# A minibinder on the sheet and loops of Immunity protein 10

The binder covers a stretch of β-sheet and the adjoining loops on bacterial Immunity protein 10. The target's strands offer tyrosines and isoleucines mixed with charged side chains, while its loops are rich in asparagine and glutamine.

The target sequence, possibly one domain of the protein: MEIISINTYYKIEDDILTIAFADSDKPNPDNYLILQREVDDLEYYYYEINSQQYSGIGGFKRVEIYSNKLVIYFQEKQKIYQNSIENLIITYKPDKRLNEFIEYIFGESDCEVVVY

The starting binder, 94 residues long: MRVREKIQGNYKARYLDEPNGILRISIYEDENGDGEFEFIAEIVVYIKDGEATYWIREGDSEEFSEEYTVPLEDLEEVLEKIFEEYAGNHELIL

Computed backbone of the complex, before any changes:
């Protein structure tokens, strides 16, 4: 599954880092990913894909971080509506601060992190 | 983005305040009373220029409804009707 993010957001608010990717700037985008993690918390990241019903804490096997994309491999296949996905690819406009936050959100967690 | 939750009886509403006047609301039901909530509907609300535009998506549907627009002052009444329809009460409104 791929998300070409034209609407990328990140912010730390109330000690929670949020990163969001969406394939449109519509209020109800067709495809989105939300990642959250409490700053200085031992709990893993929260993720949400296309609906709050497709969410979890941790559960990624490996993430590959490029200047312009994030590749997520799941520990277990994710069923999103009628689709079963093994990985998620998010393409976004390069942004150094964004990449630093992506690395932070996955740091010291349940997944392997590879930076290219 | 701030997540808030409210539980009333066997129903739960989860509110996500998104940037740019967007509010996302998900409604869940604990049908068996065992603490396991199942998703039943999602409402996306977009507030701009004194108006509220909203869409509803049910259960396992991938598609939202057609959009509906009301004056912002009517949004609470609209949400009350939606919660009455899906959760049988309006006490889930924050």
């Amino acid at each position: 599954m791929e998300i070409i993010s034209i609407n990328t957001y990140y912010k730390i608010e109330d000690d929670i880092l949020t990163i969001a990717f969406a394939d449109s700037d519509k209020p109800n985008p067709d495809n989105y990913l939300i990642l959250q993690r409490e700053v200085d918390d031992l709990e893993y990241y929260y993720y949400e894909i296309n609906s709050q019903q497709y969410s979890g804490i941790g559960g990624f096997k490996r993430v590959e971080i490029y200047s312009n994309k994030l590749v997520i491999y799941f520990q277990e296949k994710q069923k999103i509506y009628q689709n079963s996905i093994e990985n998620l690819i998010i393409t976004y406009k390069p942004d150094k601060r964004l990449n630093e936050f992506i690395e932070y959100i996955f740091g010291e967690s349940d997944c392997e992190v590879v930076v290219y | 983005m701030r997540v808030r939750e409210k539980i009333q009886g066997n129903y739960k509403a989860r509110y996500l305040d998104e940037p740019n006047g967007i509010l996302r609301i998900s409604i869940y039901e604990d049908e068996n009373g065992d603490g396991e909530f199942e998703f039943i509907a999602e409402i996306v609300v977009y507030i701009k220029d004194g108006e509220a535009t909203y869409w509803i998506r049910e259960g396992d549907s991938e598609e939202f409804s057609e959009e509906y627009t009301v004056p912002l002052e009517d949004l609470e009444e609209v949400l009350e009707k939606i919660f009455e329809e899906y959760a049988g009460n309006h006490e889930l409104i924050l």

Every structure here is computed, and every verdict on binding is a prediction from the modelled interface, not a measurement. Each step makes one replacement in the reference, the best design so far, and only improvements are carried forward.

## The loop after strand 2 and the central sheet

The first step is E18L, in the binder loop after strand 2, where the glutamate has no lasting contact with the target. Predicted affinity increases over the starting design, and the variant becomes the reference. The leucine only grazes target I34, but binder R24 now packs and hydrogen-bonds with target Y32, and binder Y28 bonds to the backbone of target Q52. Binder M1, R14 and R57 give up some packing. The gain may owe as much to this resettling as to the leucine's own contact.

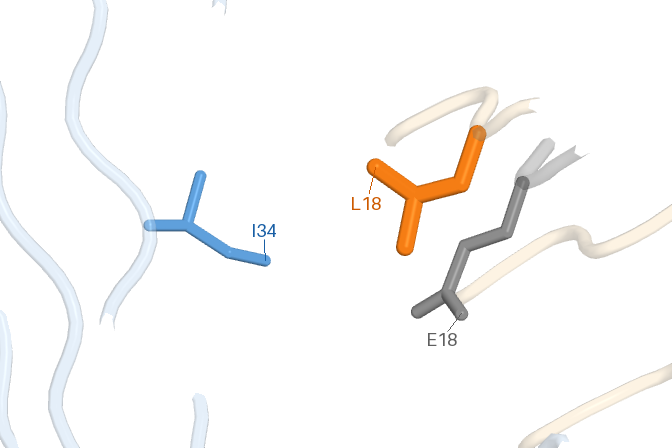
E18L beside target I34, with the old side chain in gray, the new one in orange and the target in blue. Each close-up shows one of several predicted models, with close polar atoms joined by dashes; a bond that most other predictions lack is treated as absent in the text.

F39Q puts an amide on strand 4 in place of a ring that lies against target Q52 and Q53. Carrying it, the modelled complex appears far less stable than the reference. No reliable pose emerges, so I can only infer that these glutamines, polar as they are, prefer a nonpolar surface to rest on.

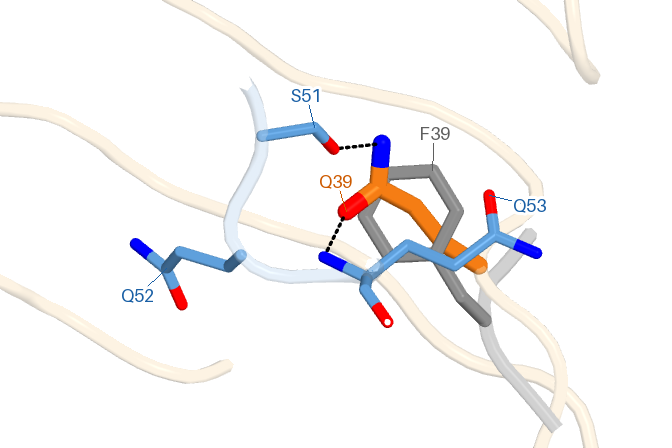
F39Q with target S51, Q52 and Q53.

S26K lengthens a strand 3 serine that sits against target Q52 and hydrogen-bonds to it. Next to the reference, this variant is predicted to bind far worse. Its placement on the target is uncertain. Probably a long, charged lysine cannot fit where the small hydroxyl meets the glutamine.

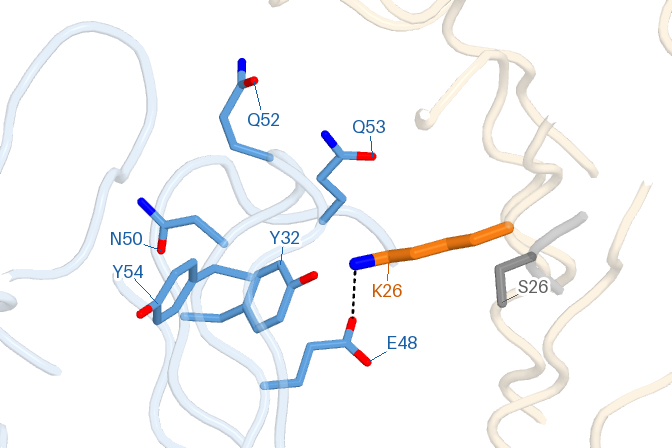
S26K among target Y32, E48, N50, Q52, Q53 and Y54.

F64D replaces a loop phenylalanine that leans on target N28. If the binder acquires it, the complex is expected to be less stable. There is no dependable geometry to inspect, but aspartate would remove a broad packing face and add a charge that is costly to bury.

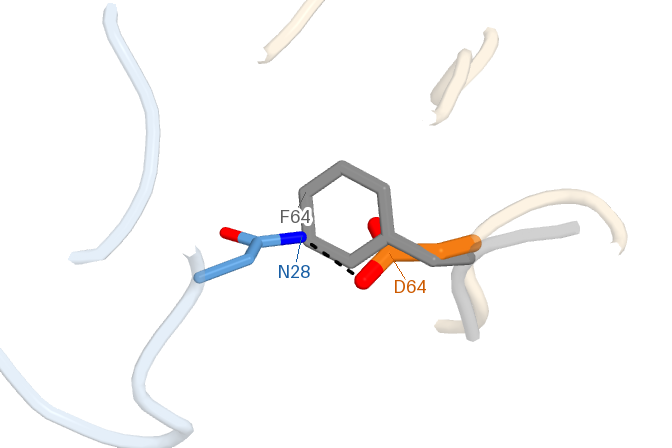
F64D next to target N28.

R57N shortens a strand 5 arginine that hydrogen-bonds to target Y81 and the backbone of target N50. In a word, the prediction is worse. Asparagine keeps the bond to Y81 but loses the one to N50, which suggests that arginine's reach matters. Binder E42 also comes close to target E48, a pairing of negative charges that may be harder to tolerate without the arginine.

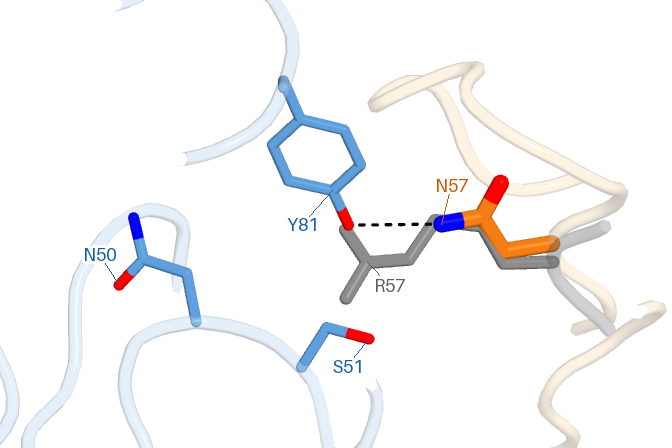
R57N with target N50, S51 and Y81.

E42M changes that strand 4 glutamate, which packs and hydrogen-bonds with target S51 and also bonds to the backbone of target Q52. Computed affinity falls sharply relative to the reference. The binder finds no convincing position, plausibly because methionine has the length but cannot reproduce the carboxylate's hydrogen bonds.

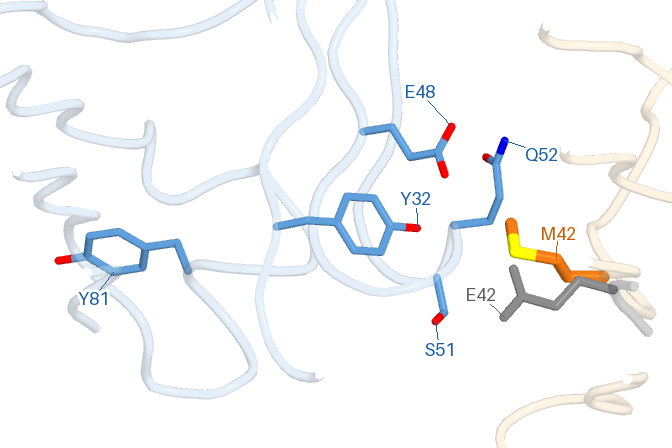
E42M amid target Y32, E48, S51, Q52 and Y81.

E42W puts an indole at the same site, in place of the glutamate's links to target S51 and Q52. With it, the modelled complex looks much less stable than the reference. The pose is again unresolved. Since a flexible hydrophobe and a bulky one fare alike, the lost polar bonds are the likeliest common cause.

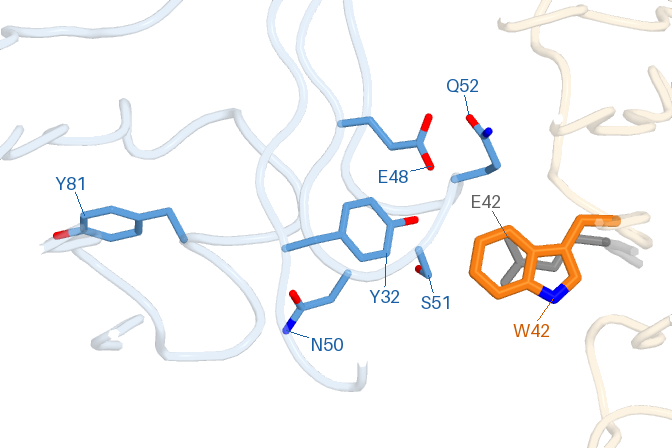
E42W amid target Y32, E48, N50, S51, Q52 and Y81.

## The binder's N terminus and strand 5

M1R alters the binder's first residue, which only brushes target D14 and I16. Compared with the reference, the variant is predicted to bind worse. The arginine does pack against I16, and binder R57 gains contacts with target S51 and Y81. However, binder S26 and E42 lose hydrogen bonds to target Q52 and S51 respectively, and binder R14 comes off target Y46. These central losses seem to outweigh the gains.

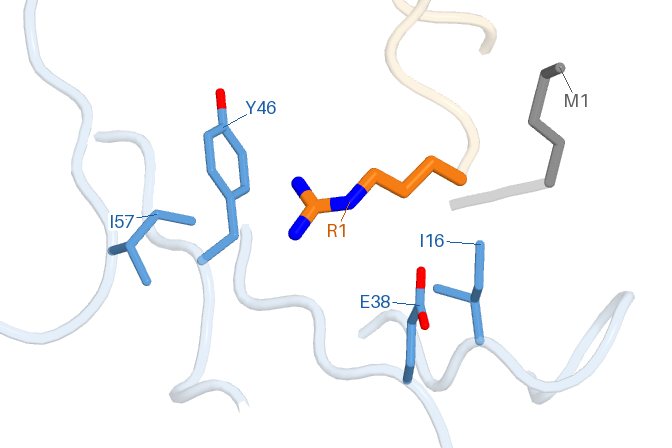
M1R with target I16, E38, Y46 and I57.

W55Q removes the strand 5 tryptophan that covers target P27 and N28. Should the binder take this replacement, the complex is expected to be far less stable. No trustworthy arrangement of the chains results. Proline stacks well on aromatic faces, and glutamine presumably offers too little flat surface to substitute.

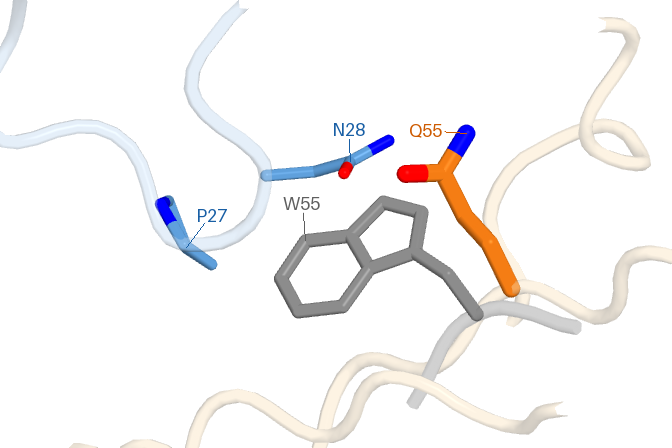
W55Q opposite target P27 and N28.

R2I replaces an N-terminal arginine that has no consistent partner on the target. My one-word summary of the prediction is neutral, so the arginine stays. Isoleucine does reach target I16, but a small hydrophobic contact at the end of the chain apparently adds little.

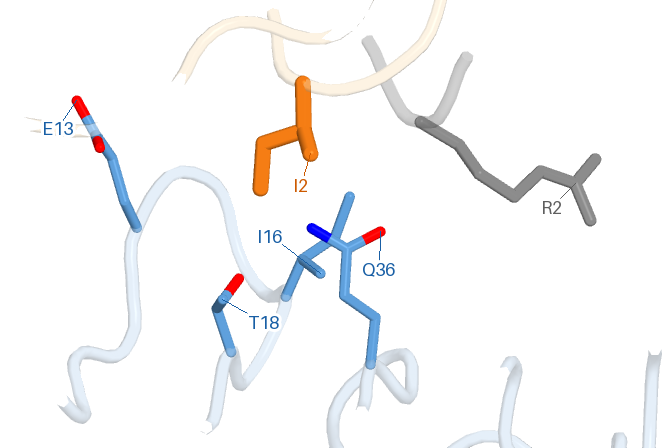
R2I near target E13, I16, T18 and Q36, with the old binder superposed on the new pose.

V3I enlarges the neighbouring valine, which likewise makes no regular contact. Predicted affinity holds at about the reference level, and valine is retained. The isoleucine rests against target Y46, another added contact that brings no evident benefit.

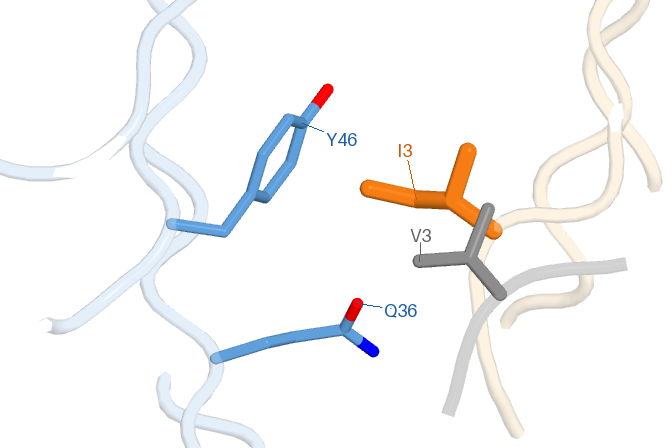
V3I with target Q36 and Y46.

## Around target Q53

F39M returns to the strand 4 phenylalanine lying on target Q52 and Q53. Carrying it, the modelled complex appears more stable, and this becomes the reference. Methionine packs against Q53 alone, while binder R14 gains hydrogen bonds to target S55 and the Q52 backbone, and binder V3 meets target Y46. Given the glutamine result, I suspect the site needs a nonpolar side chain, and that a pliable one lets the surrounding residues settle.

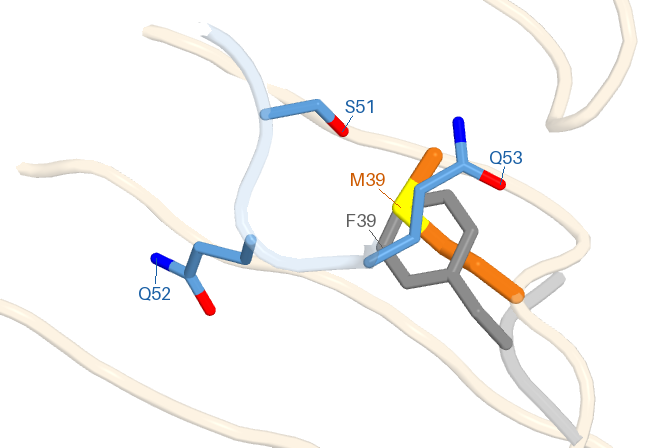
F39M with target S51, Q52 and Q53.

Y28W exchanges a strand 3 tyrosine that hydrogen-bonds to the backbone of target Q52. Next to the reference, the variant is predicted to bind better, and the replacement is kept. Tryptophan gives up that bond and lies against target Q53, which binder M39 also touches. Covering this glutamine with a broad ring seems to be worth more than the tyrosine's bond.

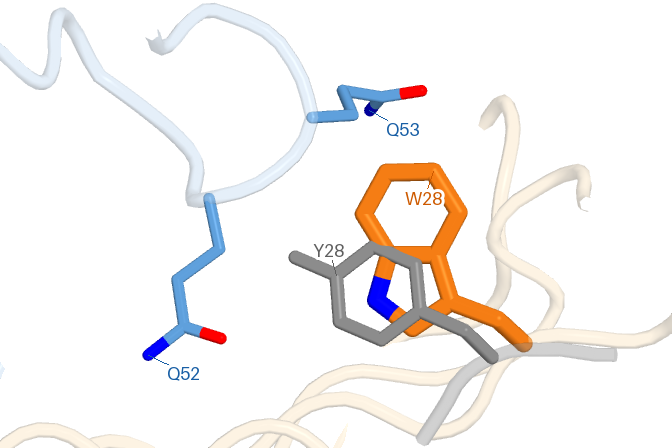
Y28W beside target Q52 and Q53.

## The flanking loops and the middle of the sheet

R2Y puts a ring in place of the N-terminal arginine, which by now skims target I16 and Q36. Predicted affinity decreases from that of the reference. Tyrosine contacts I16, as the neutral isoleucine did, so that contact does not explain the drop. The cause may lie with binder R57, which trades its hydrogen bonds to target N50 and Y81 for bonds to S51 and Q53 and packing against Y81.

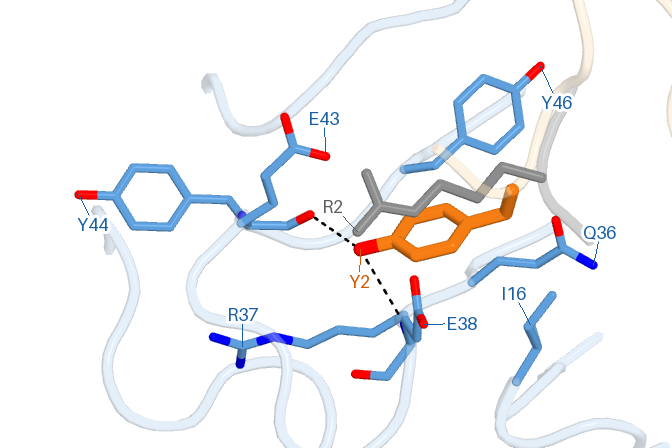
R2Y among target I16, Q36, R37, E38, E43, Y44 and Y46.

S26L replaces the serine that now holds target Q52 through packing and through both backbone and side-chain hydrogen bonds. Assuming the binder acquires it, the complex is predicted to be much less stable. It yields no well-defined pose. Leucine is uncharged, so lysine's charge is unlikely to be the whole story; both add bulk and remove the hydroxyl.

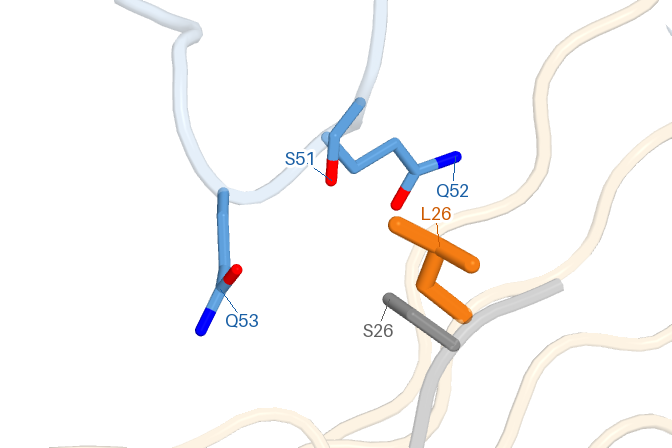
S26L with target S51, Q52 and Q53.

W55Y offers a smaller aromatic where tryptophan rests on target P27 and N28. Put in one word, the computed result is worse. Tyrosine touches the same residues, and the penalty is milder than glutamine's was. That order suggests the area of the ring matters, beyond simply making contact.

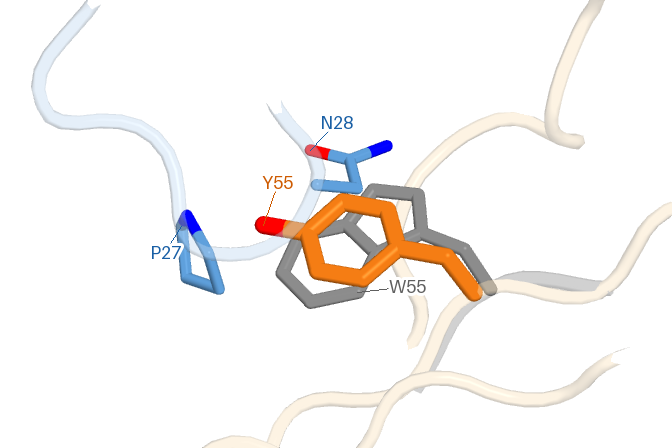
W55Y opposite target P27 and N28.

P19V changes the loop proline next to binder L18, a ring that sits against target Y9. Predicted affinity rises above that of the reference, and valine is carried forward. It packs against target E13, and the backbones of binder L18 and V19 both hydrogen-bond to target Y9. Removing proline frees a backbone NH and relaxes the chain's geometry, which probably lets the loop make these bonds.

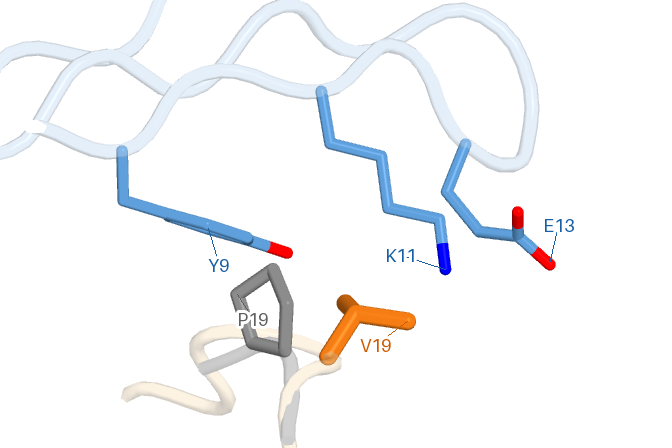
P19V with target Y9, K11 and E13.

S26N substitutes a modestly larger polar residue for the serine that is packed and bonded against target Q52. Set beside the reference, this variant is predicted to bind far worse. Once more the binder cannot be placed with any assurance. Asparagine can hydrogen-bond, so polarity alone seems insufficient, and the site probably depends on serine's small size and exact geometry.

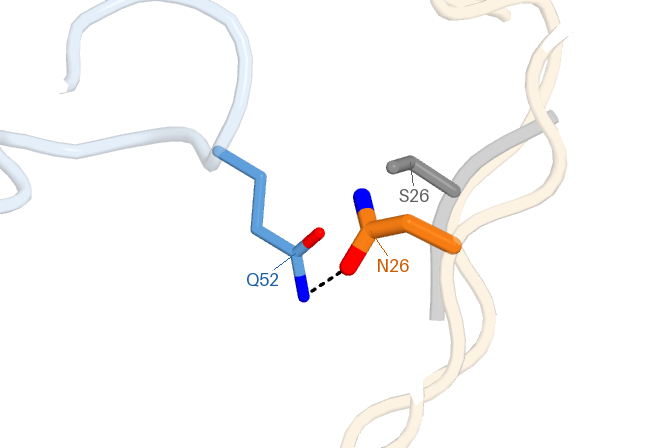
S26N next to target Q52.

## The interface as a whole

The best design of the series carries E18L/P19V/Y28W/F39M. It is predicted to bind far better than the start, and its interface is modelled with confidence.

Its sequence: MRVREKIQGNYKARYLDLVNGILRISIWEDENGDGEFEMIAEIVVYIKDGEATYWIREGDSEEFSEEYTVPLEDLEEVLEKIFEEYAGNHELIL

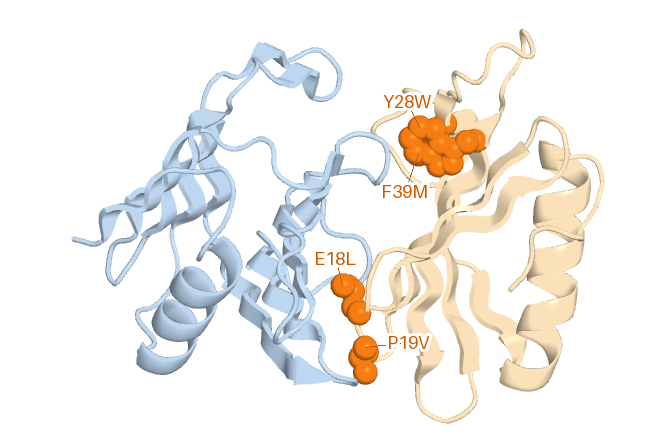
The whole final complex, with the target in pale blue, the binder in pale orange and the side chains that differ from the start as orange spheres.

The predictions favor a close polar fit to the target loop from N50 to Q53. On the binder, that means a small serine at 26 against target Q52, a glutamate at 42 bonding to target S51 and the Q52 backbone, and a long arginine at 57 reaching target N50 and Y81. The glutamate is preferred to the hydrophobes tried even though it lies near target E48.

Around that centre they favor nonpolar cover. Binder W28 and M39 lie against target Q53, the large ring of binder W55 spans target P27 and N28, and binder F64 adds to the cover of N28. Over the target's strands, they favor binder L18 on target I34, followed by a valine in place of proline, with the loop backbone bonded to target Y9.

The changes to avoid, by these predictions, are a larger side chain at binder position 26, a hydrophobe at 42, a shorter side chain at 57, a smaller ring at 55, and polar substitutes at 39, 55 or 64. Extra packing from the binder's N terminus onto target I16 or Y46 is, in the replacements tried there, neutral at best.